# Side-chain swaps in a minibinder against a cupin domain

How can a small protein grip a surface that mixes charged side chains, hydrophobic patches and exposed loop backbone? It has to cover the greasy parts while giving partners to the polar groups it shields from water. A site on a cupin type-2 domain-containing protein posed this problem for a 77-residue minibinder.

Target sequence: MTSTAELTYDNSNLEEFTDSLVLTRDSRYEDWDTLNFQTKAGDQFARAQIRYVGSGATGNHDTDSRTIQSRGFTFSNMLLPAGAEGPEHTHNDVEEAFFVLEGEVDVSVHRGTDVVTRTLGYRDMIVVPAGVPRSLKNNTDKPALFCVIIGAQKPEIPTYPETSAMYGITRD

Starting binder: MLSEEEFERLVEIVREALREAKETGRDFEDVLRERGVSDEDAEMLAEPESEYSRFDPGSSEGFAKFVVRRYLKRRGQ

Modelled complex:
Amino acid sequence: MTSTAELTYDNSNLEEFTDSLVLTRDSRYEDWDTLNFQTKAGDQFARAQIRYVGSGATGNHDTDSRTIQSRGFTFSNMLLPAGAEGPEHTHNDVEEAFFVLEGEVDVSVHRGTDVVTRTLGYRDMIVVPAGVPRSLKNNTDKPALFCVIIGAQKPEIPTYPETSAMYGITRD
Amino acid sequence: MLSEEEFERLVEIVREALREAKETGRDFEDVLRERGVSDEDAEMLAEPESEYSRFDPGSSEGFAKFVVRRYLKRRGQ
Repeated sequence: MTSTAELTYDNSNLEEFTDSLVLTRDSRYEDWDTLNFQTKAGDQFARAQIRYVGSGATGNHDTDSRTIQSRGFTFSNMLLPAGAEGPEHTHNDVEEAFFVLEGEVDVSVHRGTDVVTRTLGYRDMIVVPAGVPRSLKNNTDKPALFCVIIGAQKPEIPTYPETSAMYGITRD
Repeated sequence: MLSEEEFERLVEIVREALREAKETGRDFEDVLRERGVSDEDAEMLAEPESEYSRFDPGSSEGFAKFVVRRYLKRRGQ
């Protein structure tokens, strides 16, 4: 008899299987805690992750039963408050993309102290290759909301170059 | 500047008010006032809370800390 068994395409009721593939906006929550360790480097780094697929590059594999797992990618939203920042960091193993849903975010690409910044607004996107340090800032007085896509199931946690405010700071 | 103990105490006050507001459907600012927070302080705490709801933050510790930090910045602390 059925129980909490995993739903599959071949062996499950099609409606139930299809429902298992869908995550609605109302089922999501703002996680202000997973990245909060970064506020050791400054209060400007307080921001929320809203997870849909996987856990992003957090090292929290299989810790959120409310997400869908994918072999190919992770997907979340980031809510970046007015004046808030994402610290300079590098994903060494994967590509990361940002796609803006609301507000504006300044995305900076770093090479040591050389920095190039581009402002992304509604429906703009950046794809950052593996190994390229990047940072984010919301230079507006309104929140920004954007999709974050990482091209692996279990991306490695990021590294922080010496120019990053996070350099030398450890996760909890 | 607040001590670590004072900061954590304020965070917990905010968490409890967020929880009550959500459970009762009441406005967060009004819940703060009923819990004895001054009008001025309740208004300053409510500003960051009201600006950033896009999904449900609940009464999470991280959100409460964000609220308190923005309040303290506005007070010049």

Every structure and outcome here was computed, and none was measured in an experiment. Each mutant was built on the running best, and its swaps, always in the binder, were carried forward only where stated.

## Mutant 1: Y52L, E61N, F66S

Binder Y52 lay against target P81, A82 and P143, E61 grazed target D33, and F66 rested on target W32 and P81. For predicted binding, swapping them to leucine, asparagine and serine was very harmful.

The mutant could not be placed reliably on the target. Losing two aromatic rings probably stripped away hydrophobic contact, though no single swap could be blamed.

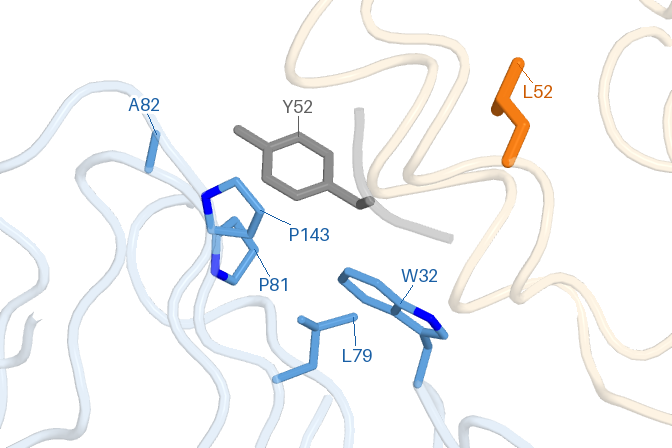
Y52L laid onto the earlier pose near target W32, P81 and P143, with the old side chain gray, the new one orange and target residues blue. Here and below, any dashes link polar atoms that lie close in one sampled model; only those that persist from model to model count as bonds in the text.

## Mutant 2: Y52N, P57H, R69E

Along with Y52, these swaps replaced P57, which touched target E30, and R69, which formed a salt bridge with target D43. The binder bearing them was predicted to stick far worse than the running best.

No dependable binding geometry emerged. The missing ring or an acid facing target D43 could each have contributed.

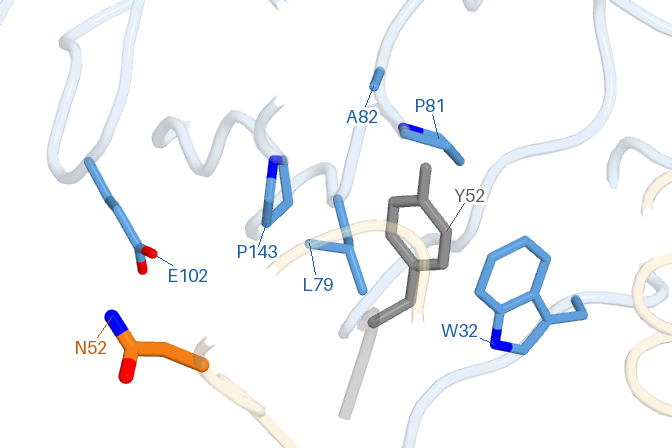
Y52N laid onto the earlier pose near target P81, A82 and P143.

## Mutant 3: R69N

Here R69, the helix 4 partner of target D43, alone became the shorter, neutral asparagine. When this swap was applied, modelled binding went up sharply, and R69N was carried forward.

N69 still touched target D43, while binder K73 took over the salt bridge. Binder S53 gained a hydrogen bond to target E30, and binder R54 lost contact with target L79. Removing the long arginine may have let the helix settle more comfortably.

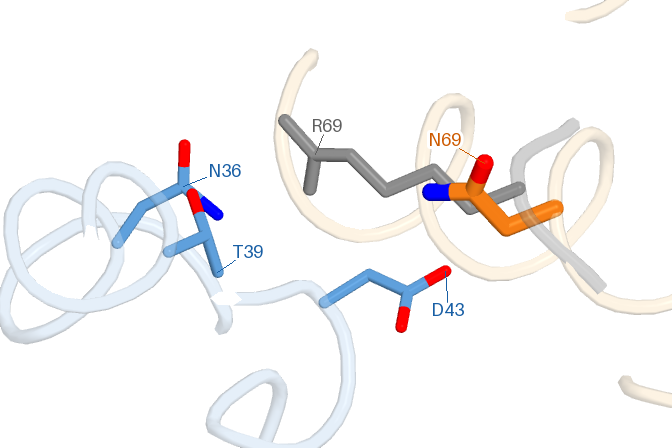
R69N beside target N36, T39 and D43.

## Mutant 4: F55I

In the binder's loop, F55 contacted target R25, R28, Y29, E30, I50 and L145. With isoleucine there, predicted binding improved, and F55I joined the running best.

I55 retained target R25, R28 and I50 and the backbone hydrogen bond to target E30, although binder S53 lost its bond. Binder Y52 now reached target W32 and L79, and traded packing against target A82 for a hydrogen bond to its backbone. A smaller hydrophobic residue perhaps allowed the tyrosine to seat better.

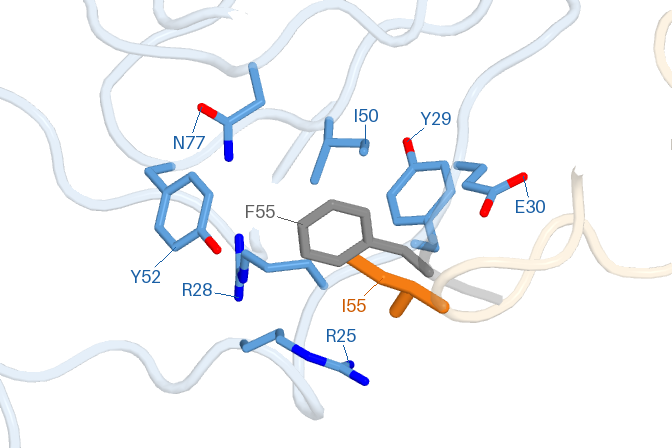
F55I among target R25, R28, Y29, E30 and I50.

## Mutant 5: R70M

Binder R70, in helix 4, donated a hydrogen bond to the backbone of target A82. Methionine left the binder about as potent as the running best in the prediction.

M70 only brushed that alanine, suggesting that the bond was worth little.

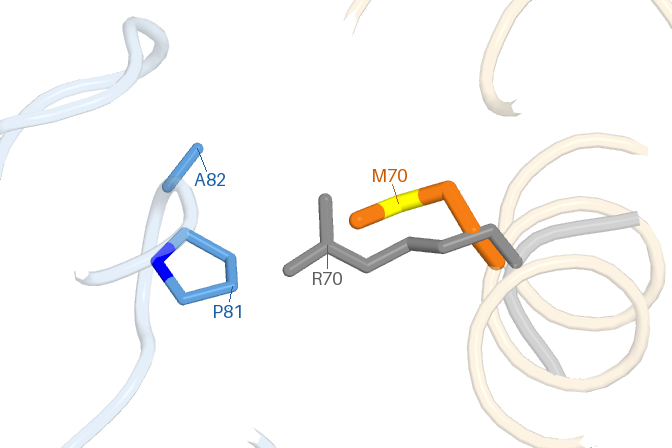
R70M near target P81 and A82.

## Mutant 6: K73Q

Glutamine replaced K73, the helix 4 lysine paired with target D43. For computed binding, the swap was essentially inconsequential.

Q73 made no lasting contact, and binder N69 also left target D43. Exposed salt bridges often add little because water competes for both charges, which may have applied here.

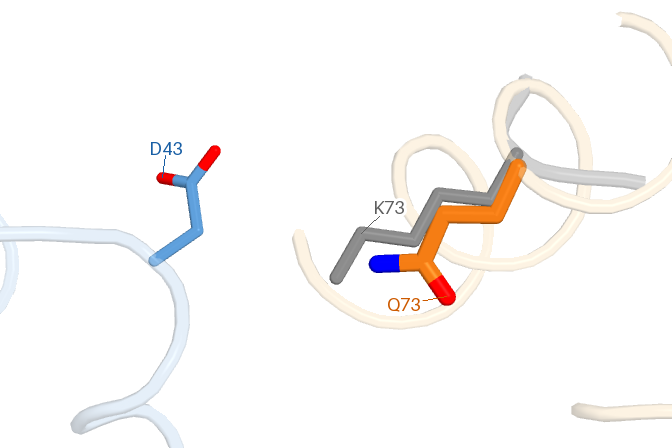
K73Q near target D43.

## Mutant 7: M44I, E49Y, K65E

Binder M44 and E49 in helix 3, and K65 in helix 4, had no stable contact with the target. The binder bearing all three swaps was expected to stick far worse than the running best.

E65 gained a hydrogen bond to target N36, but binder Y52 lost the contacts it had acquired with F55I. Added negative charge near an acidic surface may have hurt, though the swaps were not separated.

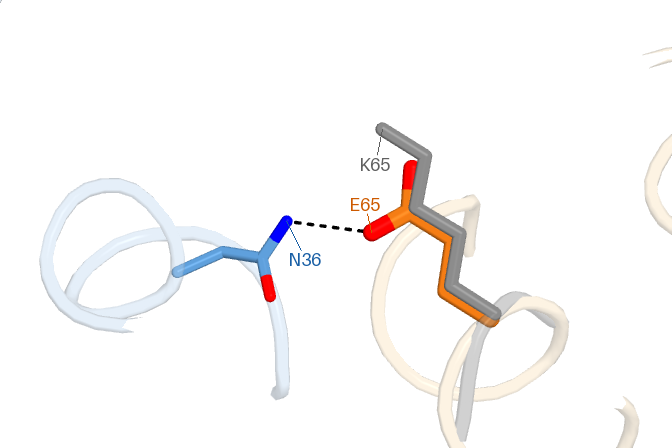
K65E beside target N36.

## Mutant 8: S53A, R70Q, G76A

Binder S53 grazed target E30, R70 bonded to target A82, and G76 had no regular partner. When the three swaps were applied, predicted binding stayed roughly flat.

A53 still grazed target E30, while Q70 and A76 held no contact. The arginine's bond again looked dispensable.

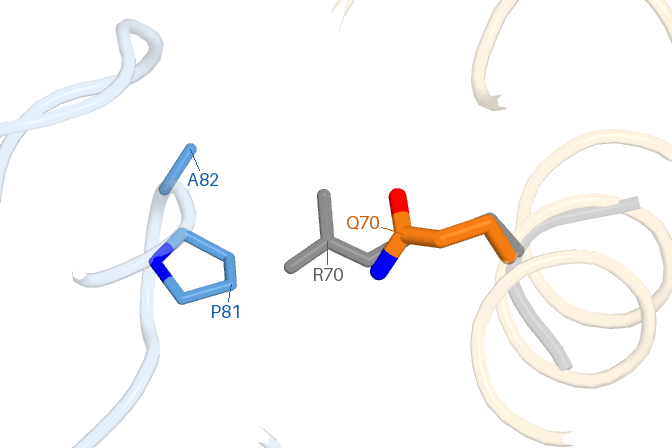
R70Q near target P81 and A82.

## Mutant 9: I55Q, F63D, F66I

Binder I55 nestled against target R25, R28 and I50. F63 and F66 both leaned on target W32, with F66 also reaching target A46 and P81. With these swaps, modelled binding weakened greatly.

The complex had no reliable arrangement. Making two hydrophobic residues polar and shrinking a third probably dismantled much of the nonpolar interface.

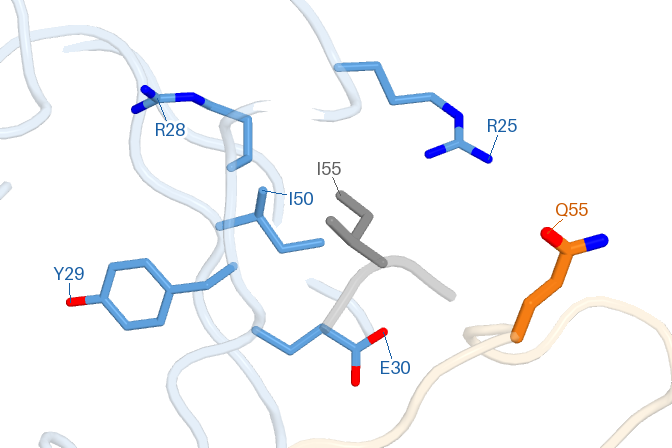
I55Q laid onto the earlier pose near target R25, R28 and I50.

## Mutant 10: D56P

Binder loop residue D56 shared a backbone-to-backbone hydrogen bond with target E30. Proline was predicted to render the binder far less potent than the running best.

Its placement became uncertain. Proline lacks an amide hydrogen and restricts the backbone, and either property could have disrupted the pairing.

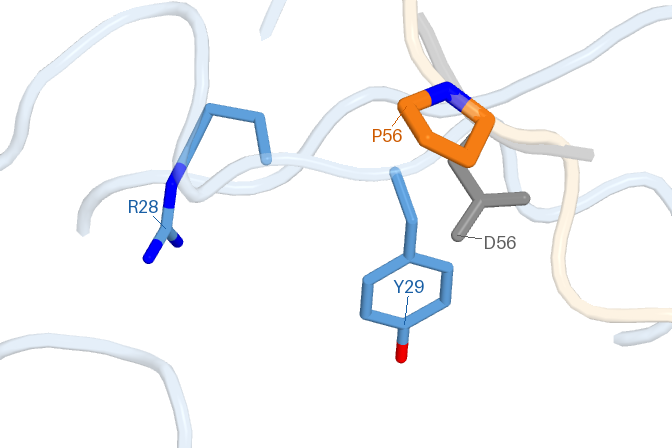
D56P near target R28 and Y29.

## Mutant 11: V11A

Binder V11 sat in helix 1 without a consistent target contact. For predicted binding, trimming it to alanine was very harmful.

A11 made no contact either, yet binder Y52 lost its packing against target W32, L79 and P81. The valine may have supported the fold that presents this ring.

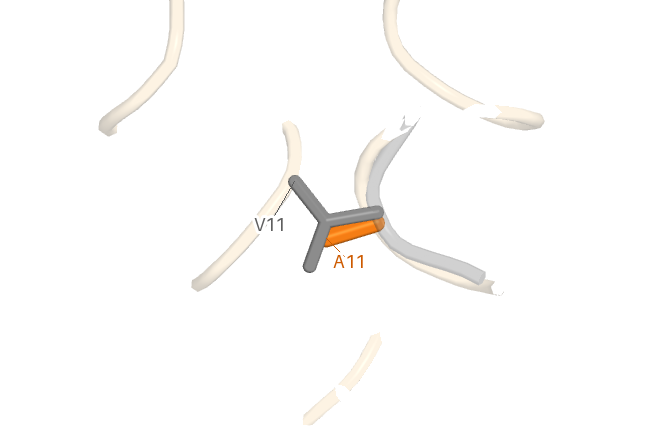
V11A, with no target residue close enough to draw.

## Mutant 12: R70I

This swap put a branched hydrocarbon in place of R70, the hydrogen bond donor to target A82. In the model, the mutant stuck about as well as the running best.

I70 found no lasting partner. Methionine, glutamine and isoleucine had now all been tolerated, implying a permissive position.

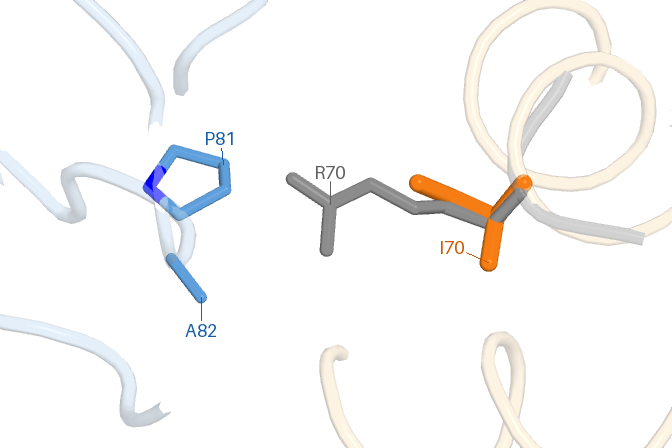
R70I near target P81 and A82.

## Mutant 13: K73R

Arginine preserved the charge of K73, which bridged to target D43. When the swap was applied, computed binding went down steeply.

The salt bridge survived, but binder Y52 shifted from target W32, L79 and P81 to target E102 and L145, and binder E49 met target P81. Since glutamine was tolerated, arginine's bulk may have pushed the binder out of position.

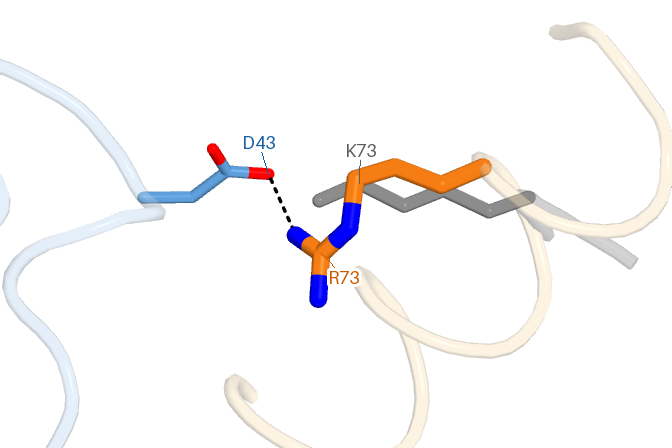
K73R beside target D43.

## Mutant 14: D56I

Isoleucine replaced D56, whose backbone paired with target E30. With this swap, predicted binding weakened severely.

No trustworthy complex resulted. Isoleucine keeps its amide hydrogen, so losing that atom could not explain both swaps here. Aspartate itself may help shape the loop.

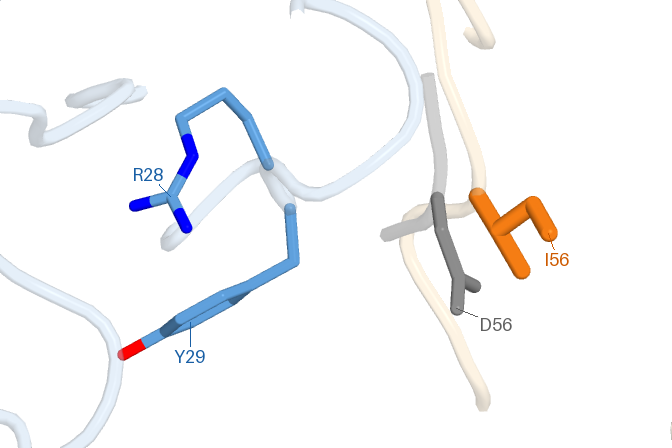
D56I near target R28 and Y29.

## Mutant 15: S53Q

Binder loop residue S53 only skimmed target E30. Glutamine rendered the modelled binder far less potent than the running best.

The binding geometry was unresolved. Given that alanine was tolerated in mutant 8, this position probably lacked room for a long side chain.

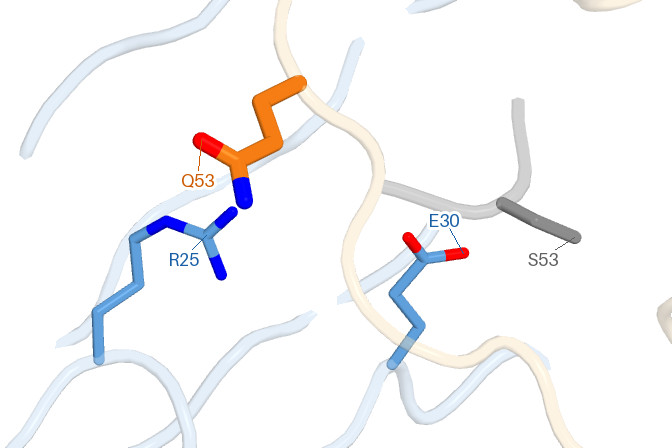
S53Q laid onto the earlier pose near target R25 and E30.

## Mutant 16: E49Y, S53A, R70Q

Binder E49 had no stable partner, S53 skimmed target E30, and R70 bonded to target A82. For predicted binding, this combination was beneficial, and all three swaps were kept.

Y49 and Q70 made no lasting contact, A53 still grazed target E30, and binder D56 gained packing against target Y29. Comparison with mutant 8 hinted at E49Y, but that swap was never tested alone and also appeared in the much weaker mutant 7. The contacts did not clearly explain the gain.

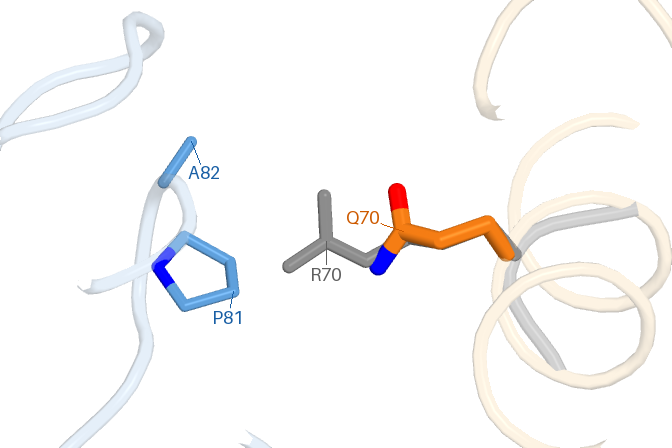
R70Q beside target P81 and A82.

## What this target wants from a binder

Mutant 16 was the overall best, carrying E49Y, S53A, F55I, R69N and R70Q, and was predicted to bind far better than the start.

Final binder: MLSEEEFERLVEIVREALREAKETGRDFEDVLRERGVSDEDAEMLAEPYSEYARIDPGSSEGFAKFVVNQYLKRRGQ

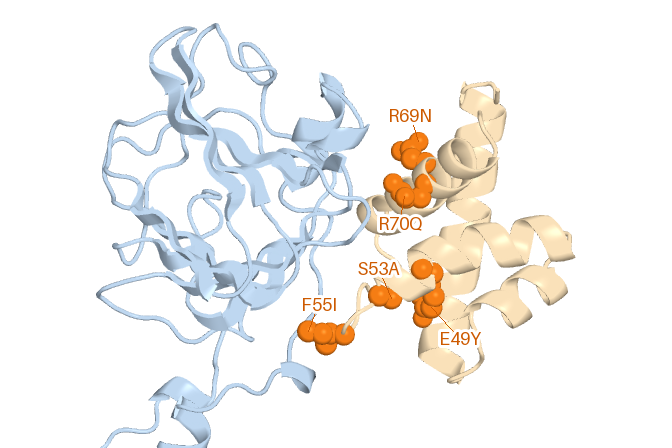
The final complex, with the target pale blue, the binder pale orange and side chains that differ from the start as orange spheres.

The predictions favor aromatic rings at binder positions 52, 63 and 66 around target W32 and P81, although these were changed only in groups. They also favor a loop whose backbone bonds to target E30, with a small residue at 53, isoleucine over phenylalanine at 55, and aspartate at 56. Binder R54 paired with target E102 and binder G62 with target D33, but neither was varied.

Facing target D43, the predictions prefer asparagine at binder position 69 and accept lysine or glutamine at 73, while position 70 is forgiving. They disfavor arginine at 73, glutamine at 53, proline or isoleucine at 56, and trimming V11 to alanine, even though it lies outside the interface.